User: A lone aspartate sits among the phenylalanines in the loops of this site on ketosteroid isomerase from Actinomycetes. I have a 90-residue minibinder for it.

Target: MITSDAISWNAPNDDHPARSASQRSYSAVAKGDLEEWLTVYAEDALLEDPVGPSMFDAEGKGHRGHEGIRAFWNLAIAPIDTFQFEIDDSFANPGSNTCANVGRVKTSFADGSHTTTELIMVYVVNDDGRVASMKAFWEPERTMASFTAAEAAS

Starting binder: MSLMERIKKLIKEAEKAVKEFIKEKKKANSGSSKDIKKLEKVEKKVNKLLAAINFYLYFERSRLKQAGESLDELNKLFEKYEILFKIFNS

Here is the predicted structure of the unmutated complex.
């Protein structure tokens, strides 16, 4: 198991460029470092998080390029106080450019409110190791139902 | 503070921040590197406020639907958010 304050990796961790890219992405998000996070993605990358229409993407066409991916950060990542990534499994065929991670993302807001998103995340990288495509598979209604307000604890 | 009350408070804060953003955007078009840095700070503040409002609007909608309660008041807050979002991104 590889664990940091924000990343619990309970999965295979053999070297693979797409697995490494996913880990760099999680690290940058956990640090709140947008500029570092953008370096993980190719300039023409497509980010779908989630795949399909959502509160972050009404048409479900994804977030294209660094401009679109920065816009996604501003909508989805910037308001979050802490991220915790728990990866239960990871699949990366040595001969492929793709990695699939299975687990959950736990988010908290500064006021103590929090949510949990169960998901699959698929990363496809270019020859230079930057992400060309990321697809996250999660159900917004399940995430919304997990919301726990800070005042419920008093 | 209820989630509805928190959304209303954040919208008031966002209204002020969007007005400041418009003012600073005009200054940066003819200004120094100091003006550009201030615009970036205000822009980051607006982005954070609008994103938080968006999250809370959808959380509250899910709660009201589950409780079988009216969405009328919340939909008015969605409208205010969408106006601010359009102004900011225009």
């Amino acid at each position: 198991m590889i664990t940091s304050d924000a990343i619990s990796w309970n999965a295979p961790n053999d070297d693979h460029p797409a697995r490494s890219a996913s880990q760099r992405s999680y690290s940058a998000v956990a640090k709140g470092d947008l500029e570092e996070w953008l370096t993980v993605y190719a300039e023409d990358a497509l980010l779908e998080d989630p795949v399909g229409p959502s509160m972050f993407d009404a048409e479900g066409k994804g977030h294209r390029g660094h401009e679109g991916i920065r816009a996604f950060w501003n909508l989805a990542i910037a308001p979050i106080d802490t991220f915790q990534f728990e990866i239960d499994d990871s699949f990366a065929n040595p001969g492929s450019n793709t990695c699939a991670n299975v687990g959950r993302v736990k988010t908290s807001f500064a006021d103590g409110s929090h949510t949990t998103t169960e998901l699959i995340m698929v990363y496809v990288v270019n020859d230079d190791g930057r992400v060309a495509s990321m697809k996250a598979f999660w159900e917004p209604e399940r995430t919304m139902a997990s919301f726990t307000a800070a005042e419920a604890a008093s | 503070m209820s989630l509805m009350e928190r959304i209303k408070k954040l919208i008031k804060e966002a209204e002020k921040a969007v007005k400041e953003f418009i003012k600073e955007k005009k200054k940066a078009n003819s200004g120094s590197s100091k003006d550009i840095k201030k615009l970036e700070k205000v822009e980051k503040k607006v982005n954070k406020l609008l994103a938080a409002i968006n999250f809370y609007l959808y959380f509250e909608r899910s709660r009201l639907k589950q409780a079988g309660e009216s969405l009328d008041e919340l939909n008015k807050l969605f409208e205010k958010y969408e106006i601010l979002f359009k102004i900011f991104n225009s």

How do they meet?

Model: All structures and binding outcomes here are computed predictions, not measurements. That aspartate, target Asp111, forms a salt bridge with Arg6 on the binder's first helix and a hydrogen bond with Tyr56 on its second. Also on the second helix, Phe55 and Phe59 lie against a largely hydrophobic target surface that includes Phe56, Phe109 and Phe147. Each mutant is compared with the baseline, the best design so far.

User: What does changing binder Asn47 to Leu do?

Model: It is predicted to be harmless, without improving on the baseline. Either side chain rests against target Asn74 from the second helix. The binder's Arg6 loses its salt bridge, at no evident net cost.

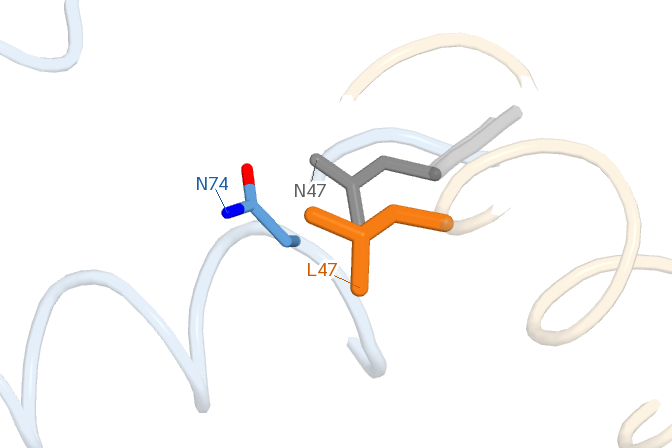
Binder Asn47 (gray) to Leu (orange), beside target Asn74 (blue). Each close-up shows one of several predicted models, with close polar atoms joined by dashes; the description keeps to bonds found in a majority of the models.

User: And Ser2 to Ala, Leu3 to Lys and Ala51 to Thr?

Model: Together they are predicted to be very harmful. In the baseline, Ala51 nestles against target Leu75 and Pro79, Leu3 grazes target Phe147, and Ser2 has no regular partner. The mutant cannot be placed reliably. Branched threonine may crowd the interface, but its effect is not isolated.

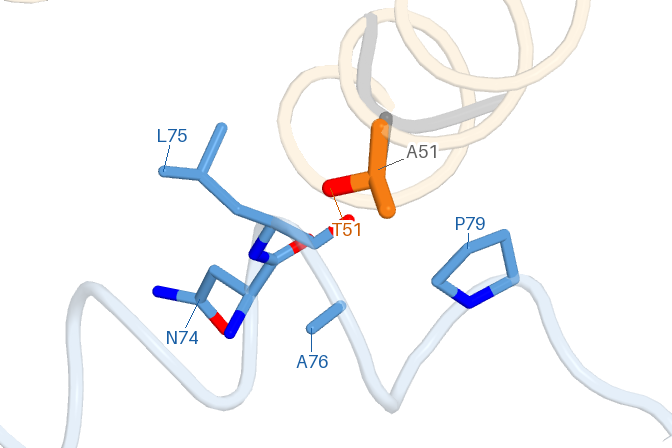
Ala51 to Thr, overlaid on the earlier pose, near target Leu75 and Pro79.

User: What about Ser62 to Arg with Gln66 to Phe?

Model: This pair is predicted to be harmful. Late in the second helix, Ser62 skims target Glu141, Met144 and Ala145, while Gln66 makes no lasting contact. The mutant's placement is uncertain, so contacts cannot explain the loss.

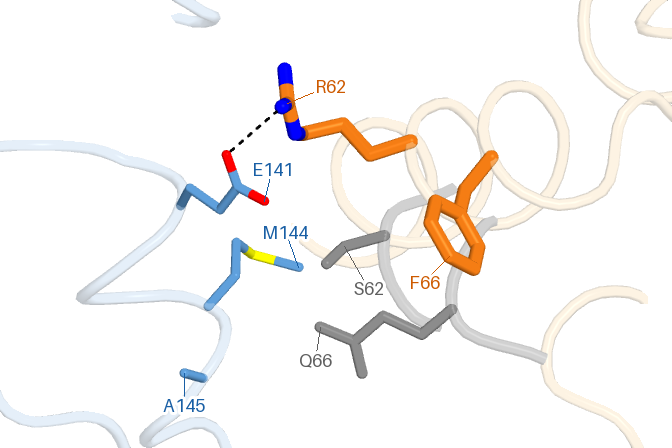
Ser62 to Arg and Gln66 to Phe, with target Glu141, Met144 and Ala145.

User: How do Asn54 to Gln and Phe59 to Leu fare?

Model: They are predicted to be harmful. Asn54 normally hydrogen-bonds to the backbone of target Met55, and Phe59 lies against target Phe109, Thr115, Met144 and Phe147. No dependable arrangement emerges for the mutant. A longer amide might miss the bond, or leucine might underfill the patch.

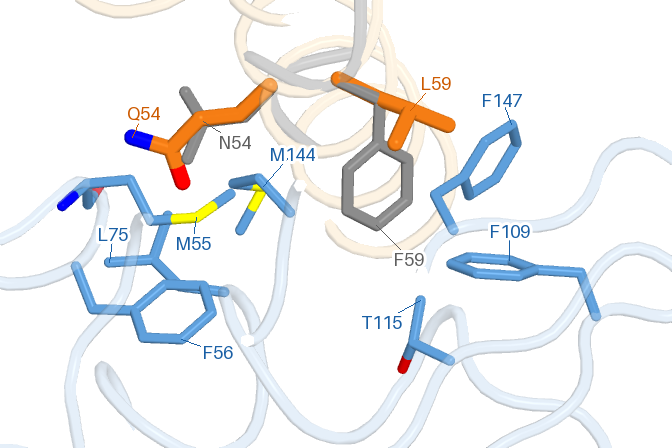
Phe59 to Leu and Asn54 to Gln, overlaid on the earlier pose, near target Met55, Phe109 and Phe147.

User: And Ser62 to Tyr alone?

Model: That is predicted to be helpful, and it becomes the baseline. Where serine hardly reaches the target helix, tyrosine settles against its Met144 and Ala145. The broad ring probably covers nonpolar surface that serine leaves exposed.

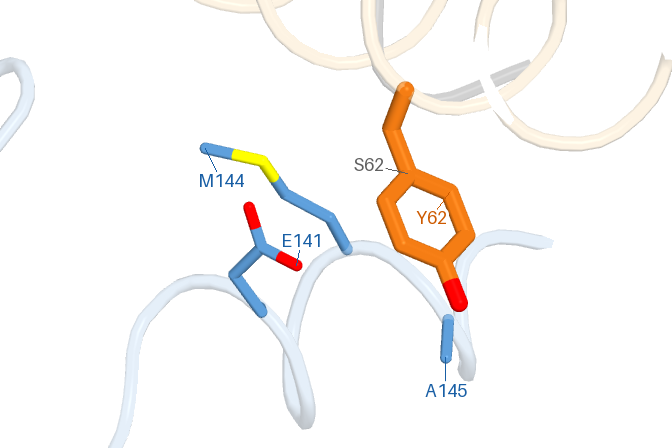
Ser62 to Tyr, with target Glu141, Met144 and Ala145.

User: From there, what about Tyr56 to Phe with Tyr62 to Gln?

Model: The combination is predicted to be very harmful, leaving no trustworthy pose. In the baseline, Tyr56 touches target Phe109 and Phe147 while hydrogen-bonding to Asp111. Phenylalanine lacks the hydroxyl for that bond, and glutamine removes the ring at 62. Either loss could be responsible.

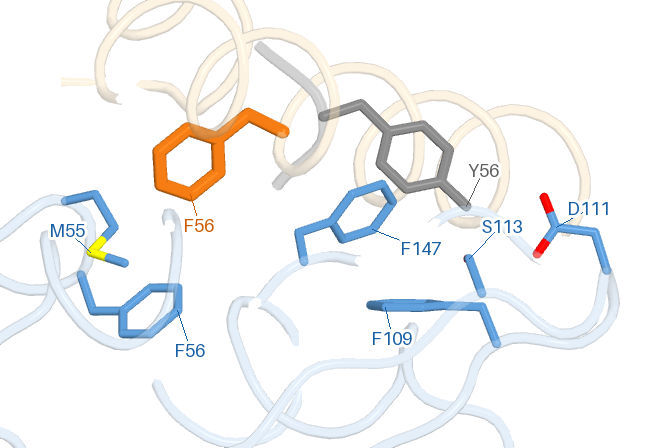
Tyr56 to Phe, near target Phe109, Asp111 and Phe147.

User: Does Met1 to Ser matter?

Model: It is predicted to be harmless, and the baseline stands. The binder's first residue gives up a faint touch on target Ser154, which apparently contributes little.

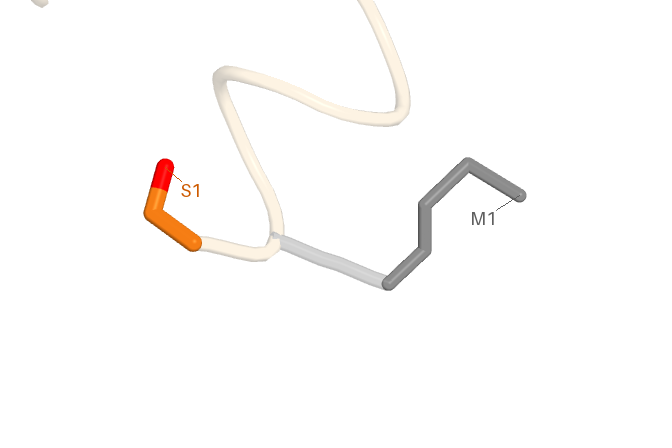
Met1 to Ser, with the old binder overlaid on the new pose and no target residue close enough to draw.

User: What of Asn47 to Tyr, Asn54 to Phe and Tyr56 to Lys?

Model: These are predicted to be very harmful. The original side chains hydrogen-bond to the target's Asn74 backbone, Met55 backbone and Asp111, respectively, and the mutant has no convincing placement. Lysine could in principle pair with aspartate, but that possibility does not rescue this combination.

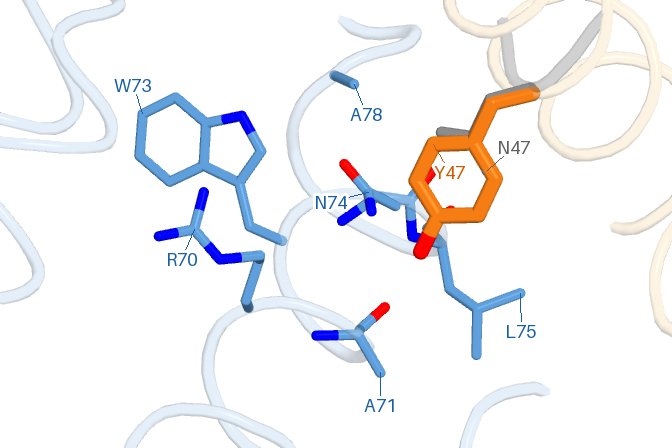
Asn47 to Tyr, overlaid on the earlier pose, near target Trp73, Asn74 and Leu75.

User: And Arg6 to Lys with Phe55 to Tyr?

Model: This pair is predicted to be very helpful, and both changes enter the baseline. Lys6 keeps the salt bridge to target Asp111, though arginine's hydrogen bond to target Ser113 goes. Tyr55 retains the ring's contacts with target Met55, Phe56, Ala76, Pro79, Ile80 and Phe109, and adds a hydrogen bond to the Ala76 backbone. Satisfying a backbone group amid greasy side chains is a plausible benefit, although neither change is tested alone.

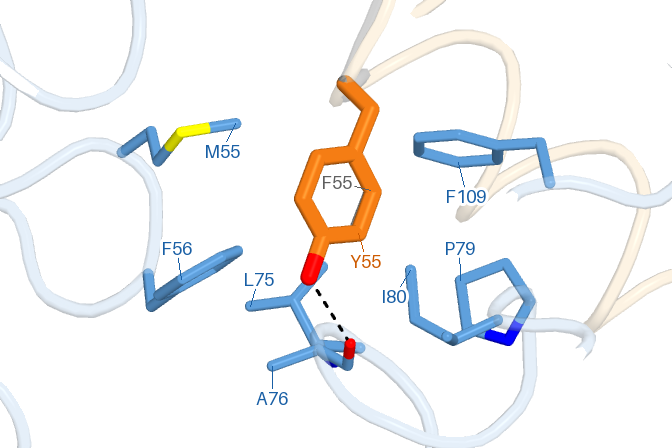
Phe55 to Tyr, among target Phe56, Ala76, Pro79 and Phe109.

User: What happens with Met1 to Arg and Tyr62 to Met?

Model: They are predicted to be very harmful. Met1's backbone hydrogen bond to target Glu151 dwindles to a glancing contact with arginine. Met62 reaches target Glu141 and Met144 but loses tyrosine's contact with Ala145, and binder Phe59 parts from target Phe109. The cost may be spread across these losses.

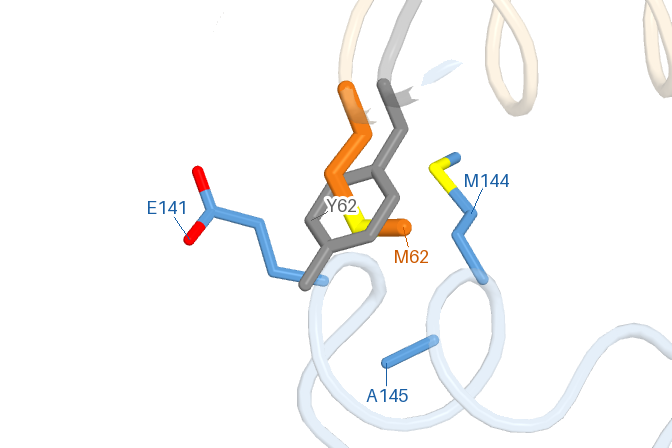
Tyr62 to Met, beside target Glu141, Met144 and Ala145.

User: How about Glu24 to Leu, Ala51 to Gly and Tyr55 to Gln?

Model: The trio is predicted to be helpful and is carried forward. Gln55 covers less of the target than tyrosine, but still meets its Phe56 and Phe109 and hydrogen-bonds to the backbone of Leu75 as well as Ala76. Gly51 only brushes the surface alanine rests on, and position 24, in the first helix, has no stable target contact either way.

Elsewhere, binder Phe59 gains target Met55, Asn47 loses its hydrogen bond, and Tyr58 leaves target Met144. Glutamine's flexible amide may suit the target backbone, perhaps with room provided by glycine, but the credit belongs to the set.

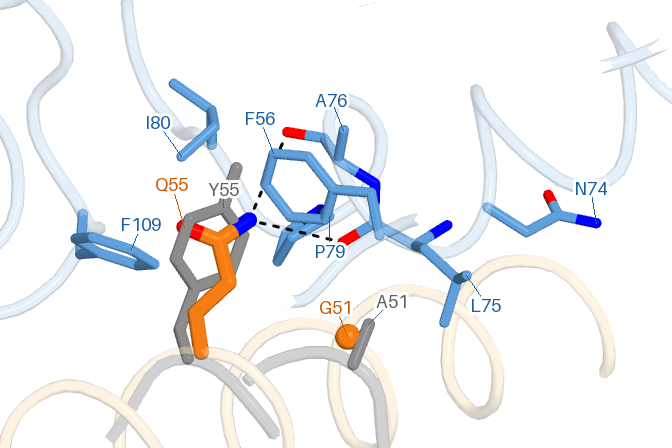
Tyr55 to Gln and Ala51 to Gly, near target Leu75, Ala76 and Pro79.

User: And Lys6 to Gly with Tyr62 to Met?

Model: That mutant's changes are predicted to be harmful. Glycine forfeits the salt bridge to target Asp111, and methionine holds target Met144 and Ala145 but not Glu141. Binder Asn54 gains contact with target Leu75, while Gln55 loses its bond there and Phe59 leaves target Met55. The missing charge and the missing ring are both suspects.

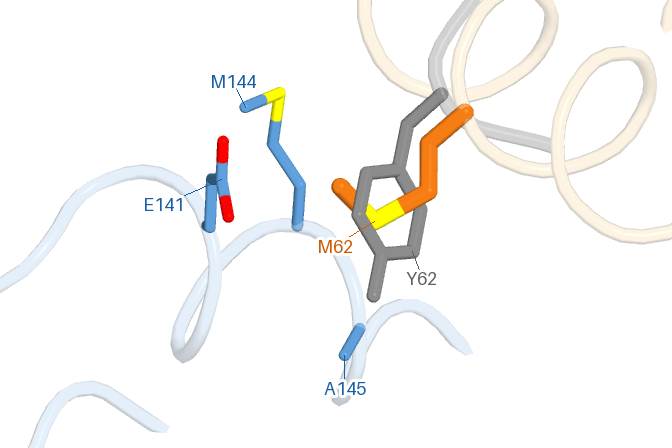
Tyr62 to Met, with target Glu141, Met144 and Ala145.

User: What does Tyr56 to Asp do by itself?

Model: It is predicted to be very harmful. Tyrosine's contacts with target Phe109, Phe147 and Asp111 all vanish. Binder Asn54 again picks up target Leu75, and Phe59 loses target Met55. Aspartate is probably too short and polar for the aromatic patch, and Asp111 may repel it.

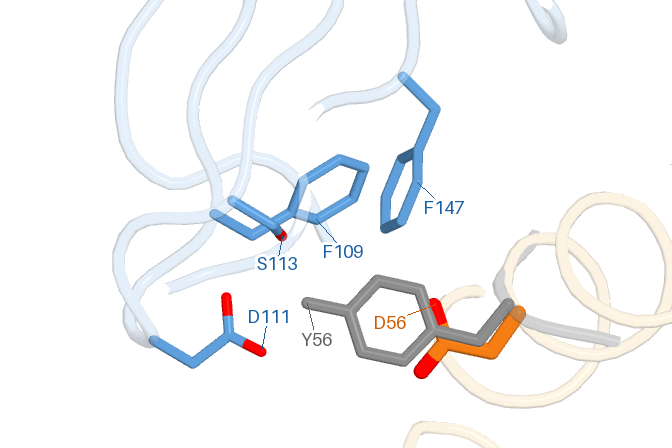
Tyr56 to Asp, near target Phe109, Asp111, Ser113 and Phe147.

User: And Leu3 to Met?

Model: This swap is predicted to be harmless, with no gain, so leucine stays. Both side chains lean on target Phe147 from the first helix, suggesting that either hydrophobic shape serves.

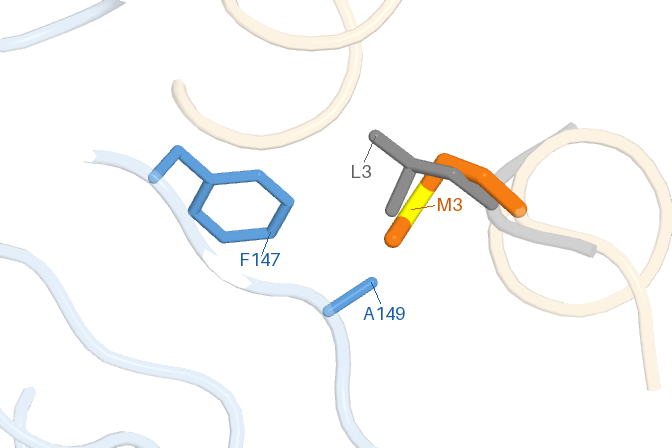
Leu3 to Met, beside target Phe147 and Ala149.

User: What about Met1 to His, Lys48 to Glu and Gln55 to Phe?

Model: Collectively they are predicted to be harmful. His1 loses the bond to target Glu151, while Glu48 rests on target Ala78, which lysine only skims. Phe55 recovers its broad hydrophobic contacts but cannot make glutamine's backbone bonds. Binder Tyr58 regains target Met144, and Phe59 loses target Met55. Wider packing seems not to repay the lost hydrogen bonds, though the charge reversal at 48 may also count.

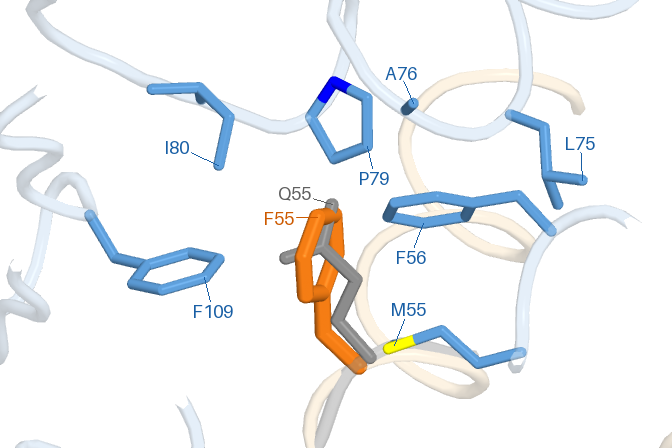
Gln55 to Phe, among target Phe56, Leu75, Ala76 and Phe109.

User: How does Gly51 to Tyr fare?

Model: On its own, it is predicted to be very harmful. Glycine sits just within reach of target Asn74, Leu75 and Pro79, and with tyrosine the binder finds no reliable seat. There is probably no room for a ring where the second helix passes so close.

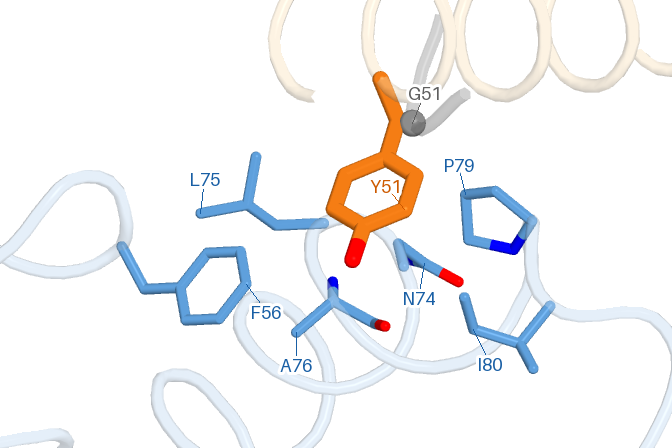
Gly51 to Tyr, near target Asn74, Leu75 and Pro79.

User: And Ser2 to Gly, Lys48 to Phe and Tyr62 to Ile?

Model: This set is predicted to be very harmful. Ser2 and Lys48 have little hold on the target, whereas Tyr62 lies along its helix. Losing that ring is a reasonable explanation, but the mutant's pose is too uncertain to confirm it.

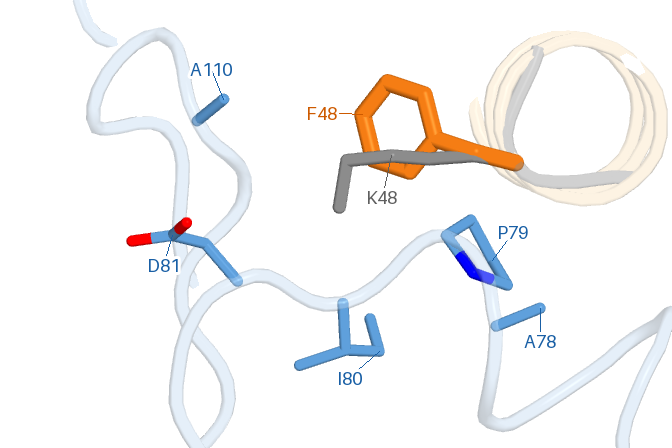
Lys48 to Phe, overlaid on the earlier pose, near target Ala78, Pro79 and Ile80.

User: What about Lys48 to Arg?

Model: It is predicted to be harmless, leaving the baseline in place. Arginine turns lysine's light touch into packing and a backbone hydrogen bond at target Ala78. The added bond brings no clear benefit, and the contacts do not show why.

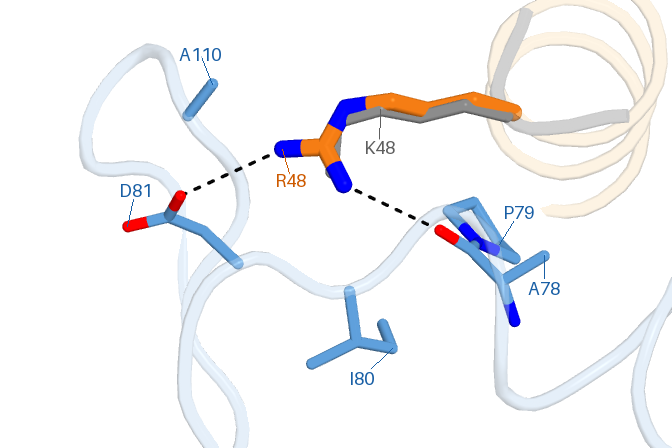
Lys48 to Arg, beside target Ala78, Pro79 and Ile80.

User: Which design comes out best, and what does this target want?

Model: The best carries Arg6 to Lys, Glu24 to Leu, Ala51 to Gly, Phe55 to Gln and Ser62 to Tyr, and is predicted to bind far better than the start.

Its sequence: MSLMEKIKKLIKEAEKAVKEFIKLKKKANSGSSKDIKKLEKVEKKVNKLLGAINQYLYFERYRLKQAGESLDELNKLFEKYEILFKIFNS

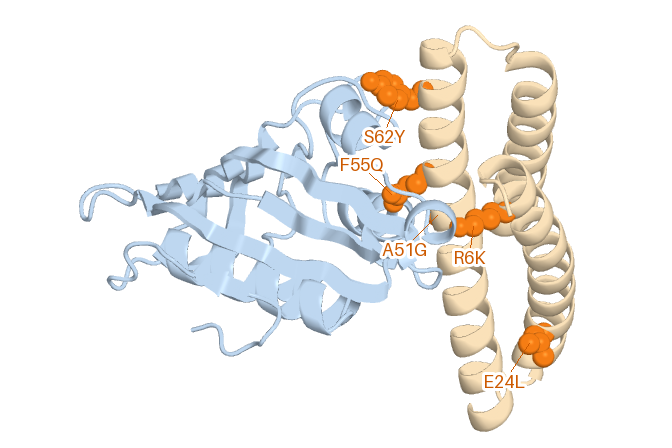
The final complex, with the target pale blue, the binder pale orange and side chains that differ from the start as orange spheres.

The predictions favor a second helix that combines aromatic packing with well-placed hydrogen bonds. Binder Tyr56 supplies both, meeting target Phe109, Phe147 and Asp111. Phe59 covers the neighboring hydrophobic patch, and Tyr62 extends the interface over target Met144 and Ala145. At binder position 55, the favored designs have glutamine or tyrosine bonding to the target backbone, alongside a similar bond from Asn54. From the first helix, they offer a positive residue at 6 for target Asp111 and a hydrophobic one at 3 for target Phe147. The evidence for 6, 54, 55 and 59 comes only from combined changes.

Binder positions 47 and 48 tolerate some variation. The predictions favor keeping 51 as small as glycine or alanine, and avoiding bulk there, a negative charge at 56, or the loss of tyrosine at 62.